# Nanobody variants against a Flavobacteriaceae DNA-binding protein

The target, a DNA-binding protein from Flavobacteriaceae (possibly one domain of it): MNSIKNLERLQLLHFLIKMEQTGSPMELADKLRVGERTAYLLLEQLKDYKAKIAYDRSRKTYFYKNDFELEVSISVAVSNGGQITHLFDGSYFVKG

The starting nanobody, numbered sequentially along the chain: EVQLVESGGGLVQAGGSLRLSCVASGIISNINSMAWYRQPPGNERDWVATILFDLTVYADSVKGRFTVSRDNAKNTLYLQMNSLEPEDTATYYCWDFRREIWGQGTLVTVSS

Co-folded model of the target and the binder:
């Protein structure tokens, strides 16, 4: 189950991979403010979304092997008497 | 229409500090997903720091010296730059991930 905090971490992970600035697995976990196991689970989640990710040992970074973009949208809407009001709608991405 | 305007750049001696601001104007909304980049003279734009909600990350070259922060009430992103070095000389840009816009930049020159 993806909490809002996990979606924020996925967005940050995606950004760091695109910029090739993740660091080692331990450094990445520290940047995401999680344990290493959780960092690996987040990487696996991106792979489940069809990201092709490799690790470069000399540069100490993960990177994408394909053109991969992640879009996360969170919106809040209310219905009062059949009238729908959108309170929040947004999406956040790292663009190339 | 949202526009980003950076300010706070200038000439500073090595070892000094500057605080850059990036004000988002236009339709009021959050600036939860923002970044700072810099372009040294004659070089490409390099990533400096990113803030996504309450998470912050920095390029290795600035970690421990620069701090990004945000004041959503003022729609302003800040970059506090301490222990400046001549290699930090660049035009600094803010970037809004959500709206995919750049600011016009503010020049920082660090003299030895």
């Amino acid at each position: 189950m993806n909490s809002i905090k996990n979606l924020e971490r996925l967005q940050l992970l995606h950004f760091l991979i695109k910029m090739e600035q993740t660091g080692s697995p331990m450094e990445l976990a520290d940047k995401l403010r999680v344990g290493e196991r959780t960092a690996y689970l987040l990487l696996e989640q991106l792979k489940d979304y069809k990201a092709k990710i490799a690790y470069d040992r000399s540069r100490k970074t993960y990177f994408y092997k394909n053109d991969f973009e992640l879009e996360v949208s969170i919106s809040v809407a209310v219905s009062n008497g059949g009238q729908i009001t959108h309170l929040f709608d947004g999406s956040y991405f790292v663009k190339g | 229409e949202v526009q980003l305007v950076e300010s706070g750049g200038g000439l500073v001696q090595a070892g000094g500090s500057l605080r850059l601001s990036c004000v988002a104007s236009g339709i009021i909304s959050n600036i939860n997903s923002m970044a700072w980049y810099r372009q040294p003279p004659g070089n490409e734009r390099d990533w400096v720091a990113t803030i996504l909600f309450d998470l912050t990350v920095y390029a290795d070259s600035v970690k421990g010296r620069f701090t990004v922060s945000r004041d959503n009430a003022k729609n302003t992103l800040y970059l506090q730059m301490n222990s400046l070095e001549p290699e930090d000389t660049a035009t600094y840009y803010c970037w809004d991930f959500r709206r995919e816009i750049w600011g016009q930049g503010t020049l920082v020159t660090v003299s030895s």

All structures and outcomes here are computed predictions, and none comes from an experiment.

## CDR2 and position 98 of CDR3

The first variant combines Leu55Glu in CDR2 with Arg98Tyr in CDR3. Leu55 rests against the target's Glu8, Arg9, Leu12 and Arg33, while Arg98 touches its Tyr92 and hydrogen-bonds to its Asp89 backbone. The variant's predicted binding underperforms the starting design, which remains the running best. No reliable binding arrangement emerges. A charge beside the target's Leu12 and Glu8 may be costly, but the two changes cannot be separated.

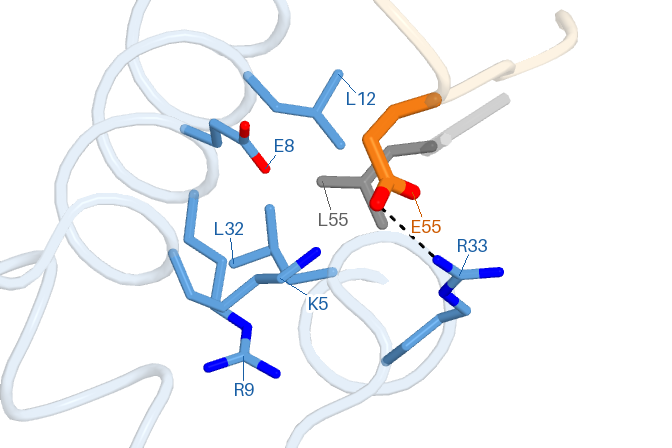
Leu55Glu near the target's Glu8, Arg9, Leu12 and Arg33, with the old side chain gray, the new one orange and target residues blue. The close-ups each come from a single predicted structure, whose polar contacts are dashed; some don't hold up in repeat predictions, and the text doesn't count them.

Phe53Leu replaces a CDR2 ring that lies against the target's Glu8 and Tyr92. The change is expected to lower affinity. The binder finds no convincing position, perhaps because branched leucine fits this surface less well than a flat ring.

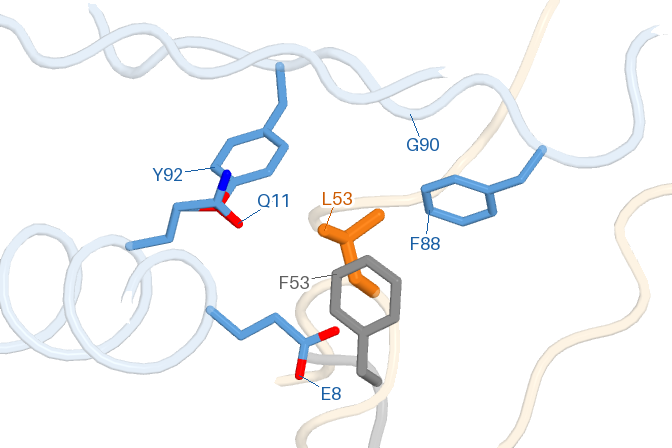
Phe53Leu with the target's Glu8, Gln11, Gly90 and Tyr92.

Thr56Gln lengthens a CDR2 residue that only grazes the target's Arg33. It leaves the binder's predicted hold about as it was and is not kept. Glutamine hydrogen-bonds to Arg33, while the binder's Leu55 loses the target's Arg9. The effects may cancel, or an exposed hydrogen bond may simply be worth little.

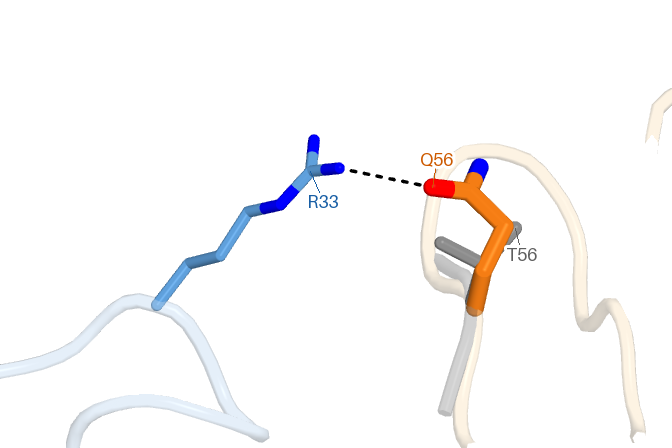
Thr56Gln beside the target's Arg33.

Thr50Ser and Thr56Asp come together in CDR2, where Thr50 contacts the target's Phe15 and Thr56 brushes its Arg33. In the prediction, the pair renders the binder less potent at binding. The complex is too uncertain to read contacts from. Serine gives up a methyl group and aspartate adds a charge, and either could be responsible.

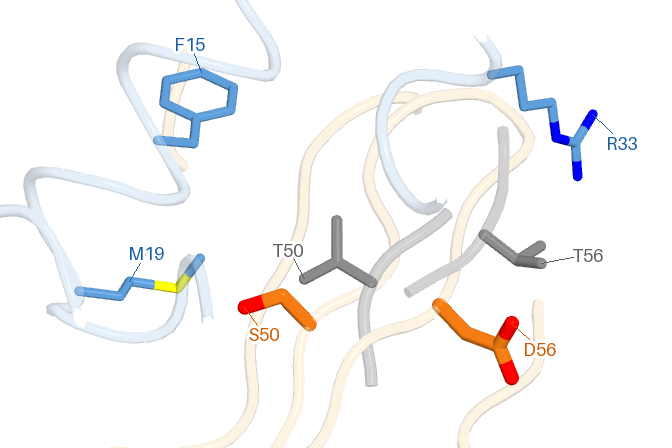
Thr50Ser and Thr56Asp with the target's Phe15, Met19 and Arg33.

Phe53Tyr is paired with Arg98Leu. Both old residues touch the target's Tyr92; Phe53 also meets its Glu8, and Arg98 bonds to its Asp89 backbone. Predicted binding parallels the running best, and neither change is kept. Tyr53 preserves the ring's contacts and adds a hydrogen bond to the target's Ser91 backbone. Leu98 only skims the target's Gln11 and Ser91, and the binder's Phe97 loses the target's Val94, so a gain may be offsetting a loss.

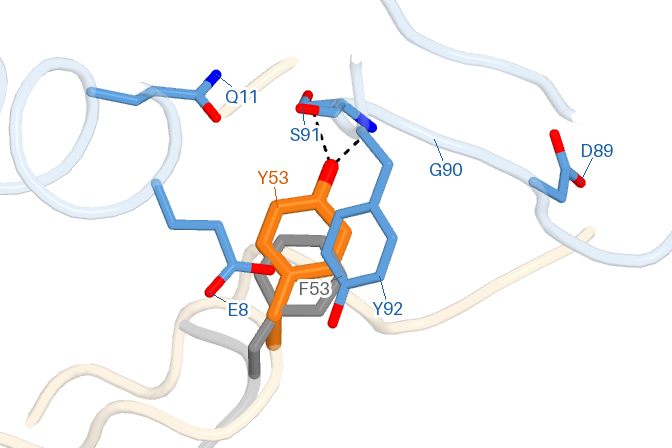
Phe53Tyr with the target's Glu8, Ser91 and Tyr92.

Leu55Phe puts a ring where leucine meets the target's Glu8, Arg9, Leu12 and Arg33. It is expected to raise affinity greatly, and this variant becomes the running best. Phe55 keeps Arg9, Leu12 and Arg33, leaves Glu8, and reaches the target's Lys5 and Leu32. The ring probably fills this site more completely, lying between the leucines and the long hydrocarbon stems of the basic side chains.

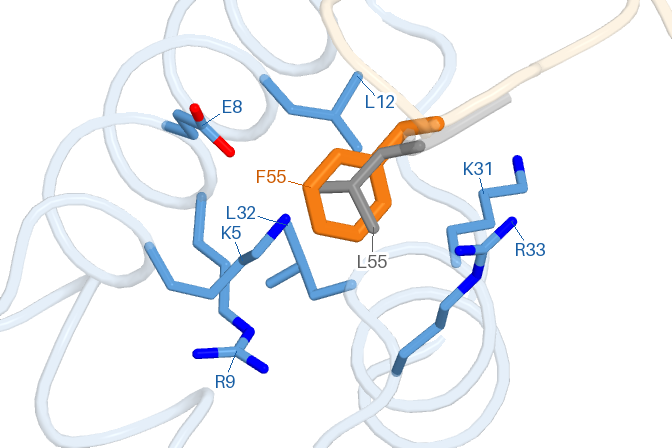
Leu55Phe among the target's Lys5, Arg9, Leu12, Leu32 and Arg33.

Leu52His and Phe53Tyr alter adjacent CDR2 residues. In the running best, Leu52 touches the target's Leu12 and Tyr92, and Phe53 its Glu8 and Tyr92. The pair leaves the modelled hold tighter, and both changes join Phe55 in the running best.

His52 hydrogen-bonds to the target's Glu8 backbone and sits against Glu8, Gln11, Leu12 and Phe15. Tyr53 touches the target's Glu8 and Gly90, bonding to the latter's backbone. The binder's Asp54 gains a salt bridge to the target's Arg33, while its Trp47 and Thr50 lose the target's Phe15 and its Val57 loses Leu12. Rings that both pack and hydrogen-bond plausibly suit this partly polar surface, though neither change alone can take the credit.

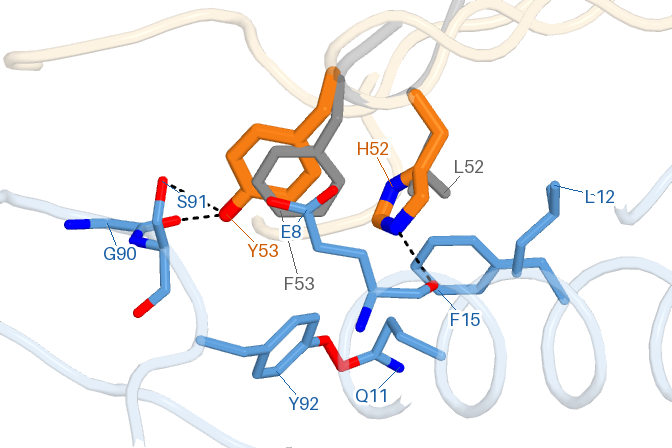
Leu52His and Phe53Tyr with the target's Glu8, Gln11, Leu12, Phe15 and Gly90.

## CDR1 and the CDR2 contacts around the target's Glu8

Ile28Gly removes a CDR1 side chain that has no lasting contact with the target. The binder is predicted to be neither more nor less potent at binding, and the change is dropped. Glycine makes no contact either, consistent with a position outside the interface.

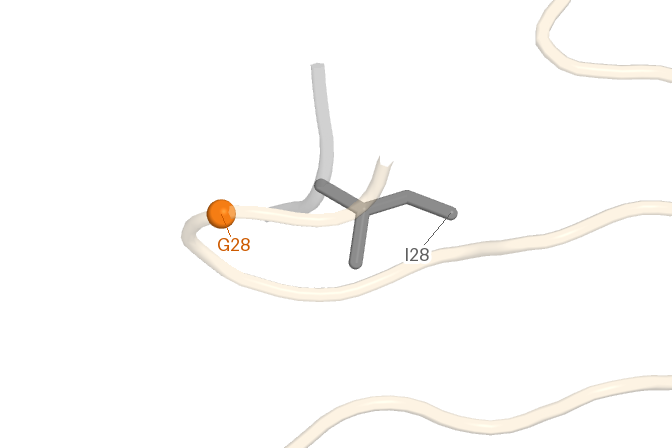
Ile28Gly, with no target residue near enough to be drawn.

Thr50Ser now accompanies Asp54Asn. Thr50 lightly touches the target's Leu12 and Met19. Asp54 forms salt bridges with the target's Lys5 and Arg33 and a backbone hydrogen bond with Arg33, although it sits near the like charge of Glu8. The variant's predicted binding falls far below the running best, with no dependable placement on the target. Neutral asparagine cannot form salt bridges, which is a likely cause. However, Thr50Ser also appears in an earlier weakened pair and may contribute.

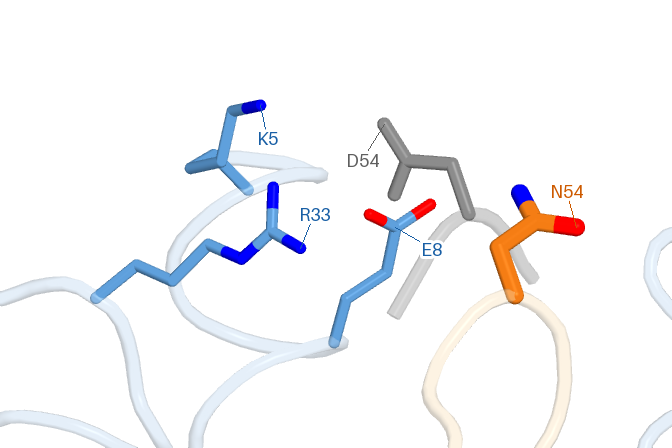
Asp54Asn with the target's Lys5, Glu8 and Arg33.

Ser29Arg places a long, positive side chain at a CDR1 position that does not engage the target. It is expected to leave affinity intact and is not kept. The arginine finds no consistent partner, so its charge apparently goes unused.

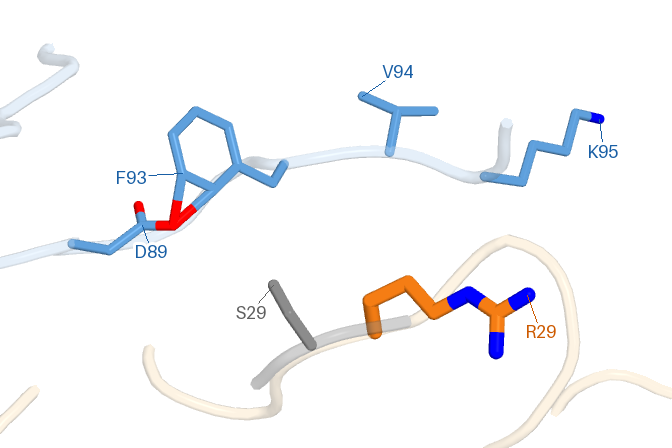
Ser29Arg with the target's Asp89, Phe93, Val94 and Lys95.

His52Ile and Phe55Asp replace two rings. His52 bonds to the target's Glu8 backbone and touches Gln11, Leu12 and Phe15, while Phe55 spans the target's Lys5, Arg9, Leu12, Leu32 and Arg33. Together the changes leave the predicted hold far looser, and no trustworthy complex forms. Isoleucine's side chain cannot hydrogen-bond, and aspartate offers little nonpolar surface. Neither is isolated, but both variants with an acid at position 55 fare poorly despite the basic target residues nearby.

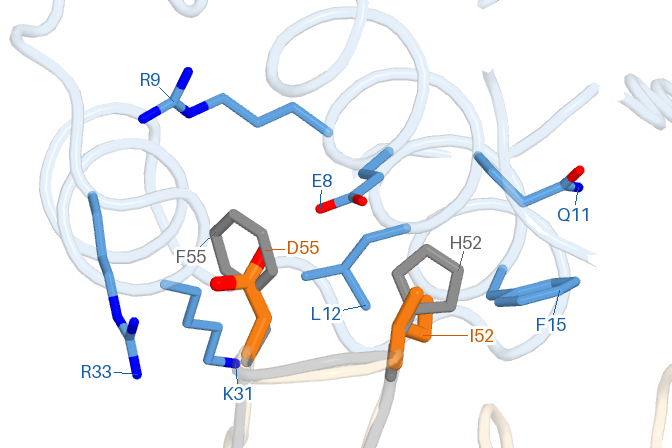
His52Ile and Phe55Asp, laid onto the earlier design's pose, with the target's Glu8, Arg9, Leu12, Phe15 and Arg33.

Phe55Trp enlarges the ring that sits among the target's Lys5, Arg9, Leu12, Leu32 and Arg33. It renders the binder less potent in the prediction. Tryptophan keeps all those partners, adds the target's Glu8 and hydrogen-bonds to its Leu32 backbone, while the binder's Tyr53 loses the target's Gly90. The contacts do not readily explain the decline; the larger ring may crowd a site that phenylalanine already fills.

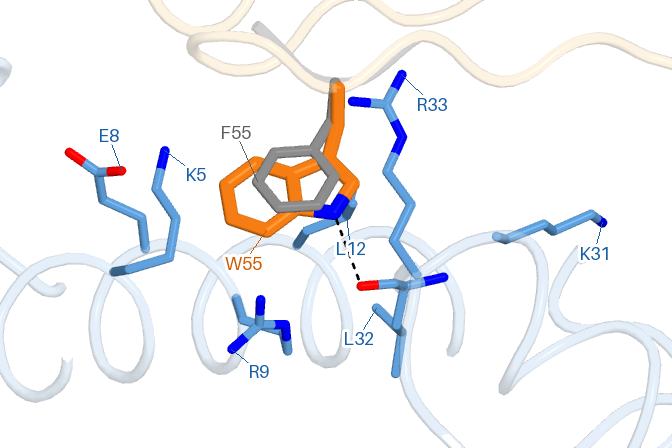
Phe55Trp among the target's Lys5, Glu8, Arg9, Leu12, Leu32 and Arg33.

His52Tyr changes the residue that bonds to the target's Glu8 backbone and lies against Gln11, Leu12 and Phe15. Predicted binding underperforms the running best, and the binder shifts on the target. Tyr52 hydrogen-bonds to the target's Gln11 and touches Glu8 and Phe93, but gives up the backbone bond, Leu12 and Phe15. The binder's Trp47 picks up the target's Phe15 and its Val57 picks up Leu12 and Leu16, while Tyr53 loses Gly90. Tyrosine seems too long to sit where histidine does.

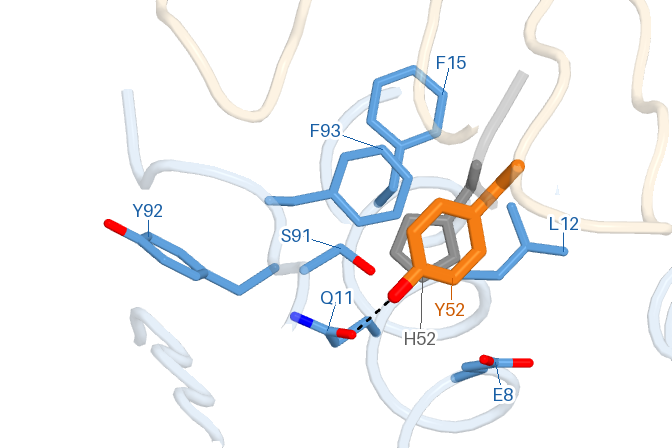
His52Tyr with the target's Glu8, Gln11, Leu12, Phe15 and Phe93.

## CDR3, position 53 and the edge of the interface

Tyr53Ile is combined with Phe97Thr in CDR3. Tyr53 touches the target's Glu8 and bonds to its Gly90 backbone, and Phe97 covers its Phe15 and Met19. The pair is expected to lower affinity. Ile53 meets the target's Glu8 and Tyr92 without a hydrogen bond, and Thr97 retains only Phe15. The binder's Trp47 also loses Met19, although its Arg98 gains a salt bridge to the target's Glu71. Poorer cover of the nonpolar patch could be to blame, as could a branched aliphatic residue at position 53, echoing Phe53Leu.

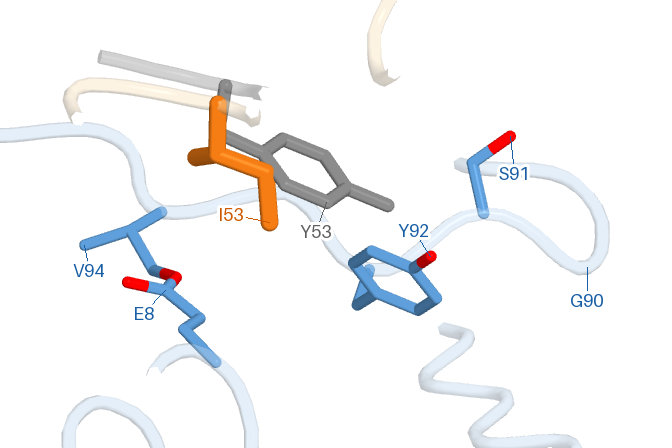
Tyr53Ile with the target's Glu8, Gly90 and Tyr92.

Phe97Leu, on its own, changes the side chain lying over the target's Phe15 and Met19. It leaves the predicted hold tighter and is carried into the running best. Leu97 keeps both partners, and the binder's Arg98 now touches and hydrogen-bonds to the target's Gln11. The binder's Trp47 loses the target's Met19, and its Tyr53 loses Gly90. A smaller but still nonpolar residue may let CDR3 settle more comfortably against the helix.

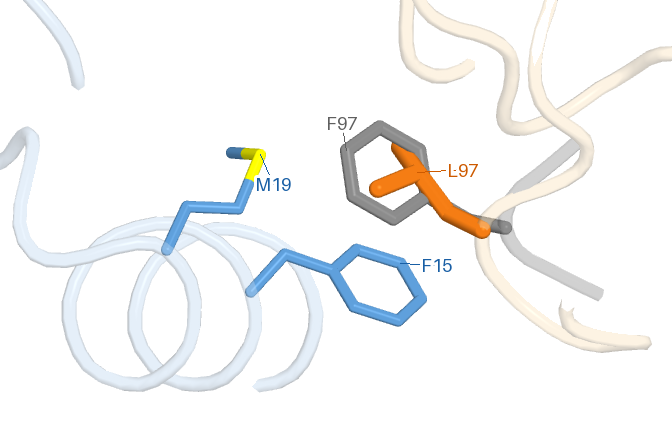
Phe97Leu against the target's Phe15 and Met19.

Ile31Val comes with Tyr53Asn. Ile31, in CDR1, makes no persistent target contact, and Tyr53 now touches only the target's Glu8. The computed potency of binding is about unchanged, so neither is kept. Val31 stays clear of the target, while Asn53 hydrogen-bonds to its Glu8 and touches Tyr92. The binder's Thr50 gains the target's Met19, but His52 stops packing against Glu8 and Arg98 loses Gln11. These exchanges appear to balance.

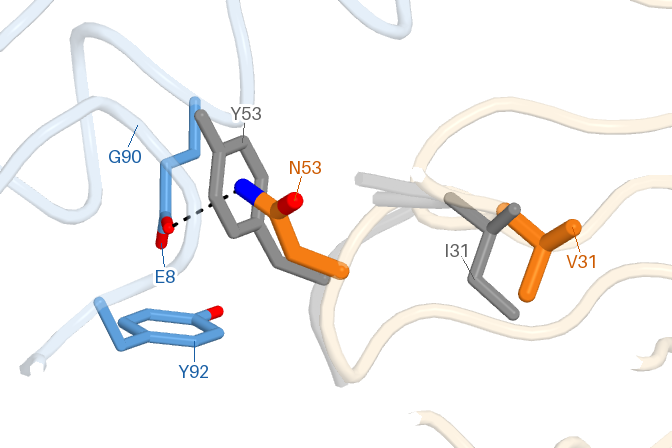
The Tyr53Asn and Ile31Val variant, with the target's Glu8, Gly90 and Tyr92.

Tyr53Asn is next tried alone, again replacing the ring beside the target's Glu8. Predicted binding parallels the running best, which keeps its tyrosine. Asn53 hydrogen-bonds to Glu8, and the binder's His52 no longer packs against that residue. The binder's Thr50 and Arg98 gain the target's Met19 and Phe15, respectively. A small polar side chain can apparently stand in for the ring here.

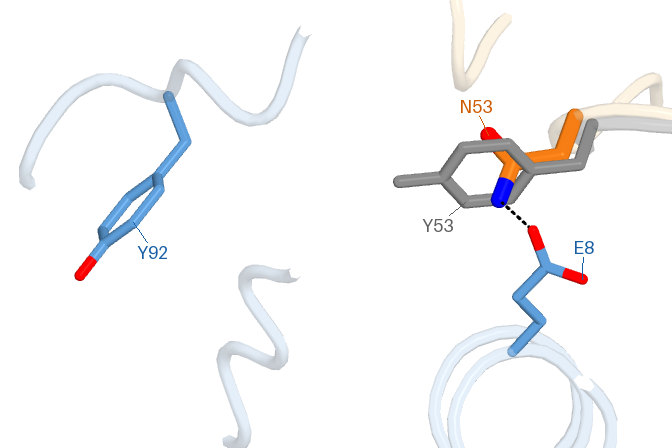
Tyr53Asn with the target's Glu8 and Tyr92.

Ile28Gly is paired with Tyr53Asn, altering one residue away from the target and one against its Glu8. The pair is expected to leave affinity intact and is not adopted. Gly28 touches nothing on the target, and the contacts change just as with Tyr53Asn alone. This agrees with each change being neutral separately.

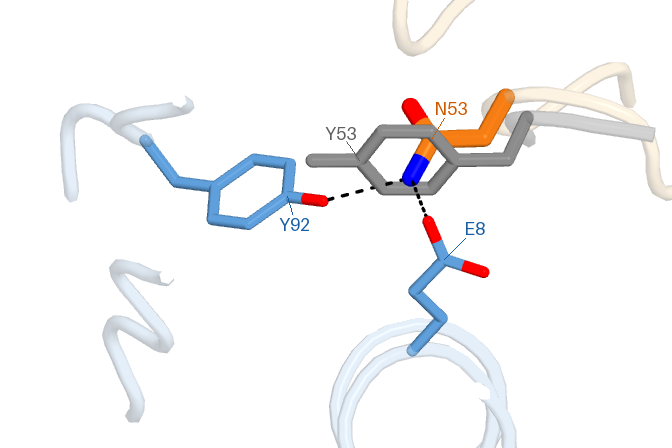
Tyr53Asn in the variant also carrying Ile28Gly, with the target's Glu8 and Tyr92.

Tyr53Asn is combined with Arg99Lys in CDR3. Tyr53 rests on the target's Glu8, whereas Arg99 has no regular target partner. The modelled hold stays as it was, and the running best stands. Asn53 bonds to Glu8 and touches the target's Tyr92. The binder's Thr50 and His52 respond as before, and its Arg98 trades packing against the target's Gln11 for Phe15. Lys99 remains unengaged, so that conservative swap probably matters little.

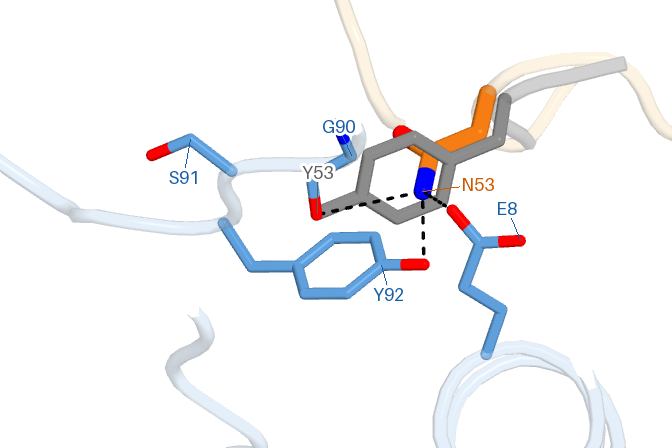
Tyr53Asn with the target's Glu8, Gly90, Ser91 and Tyr92.

## The whole interface

The best design overall carries Leu52His, Phe53Tyr, Leu55Phe and Phe97Leu. It is predicted to bind far better than the starting nanobody, with moderate confidence in the modelled interface.

Its sequence: EVQLVESGGGLVQAGGSLRLSCVASGIISNINSMAWYRQPPGNERDWVATIHYDFTVYADSVKGRFTVSRDNAKNTLYLQMNSLEPEDTATYYCWDLRREIWGQGTLVTVSS

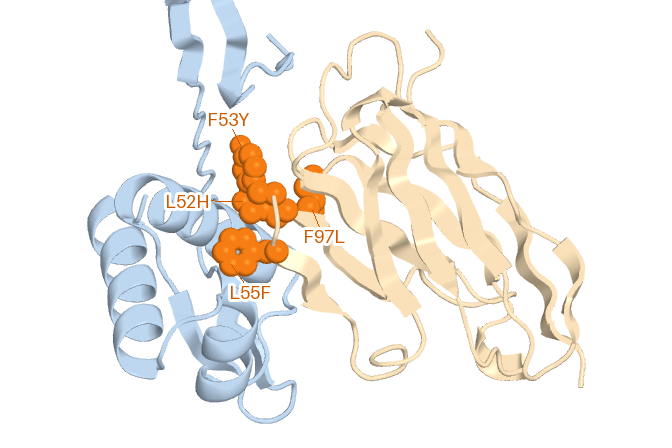
The final complex, with the target pale blue, the binder pale orange and the side chains that differ from the start as orange spheres.

The predictions favor a binder whose CDR2 lies along the target helix running from Lys5 to Met19. Position 55 has the clearest preference: phenylalanine, set among the target's Lys5, Arg9, Leu12, Leu32 and Arg33, does better than either leucine or tryptophan. Position 52 favors histidine, a compact ring that bonds to the target's Glu8 backbone while touching Leu12 and Phe15. Aspartate at 54, paired with the target's Lys5, looks worth keeping, though it is never changed alone. Position 53 accepts a ring or asparagine beside the target's Glu8.

In CDR3, the predictions favor leucine at 97, a medium-sized nonpolar side chain over the target's Phe15 and Met19. The binder's Arg98 supports it with hydrogen bonds to the target's Gln11 and Val72 backbone, and its Glu100 pairs with the target's Lys18, although neither is tested alone. The changes tried at binder positions 28, 29, 31 and 99 make no evident difference.

The predictions argue against larger rings at 52 or 55 and against leucine at 53. On the weaker evidence of paired changes, they also disfavor acids at 55, isoleucine at 52 or 53, serine at 50, asparagine at 54 and threonine at 97. Extra contacts alone are a poor guide, since what this target appears to reward is a side chain whose size and polarity match its site.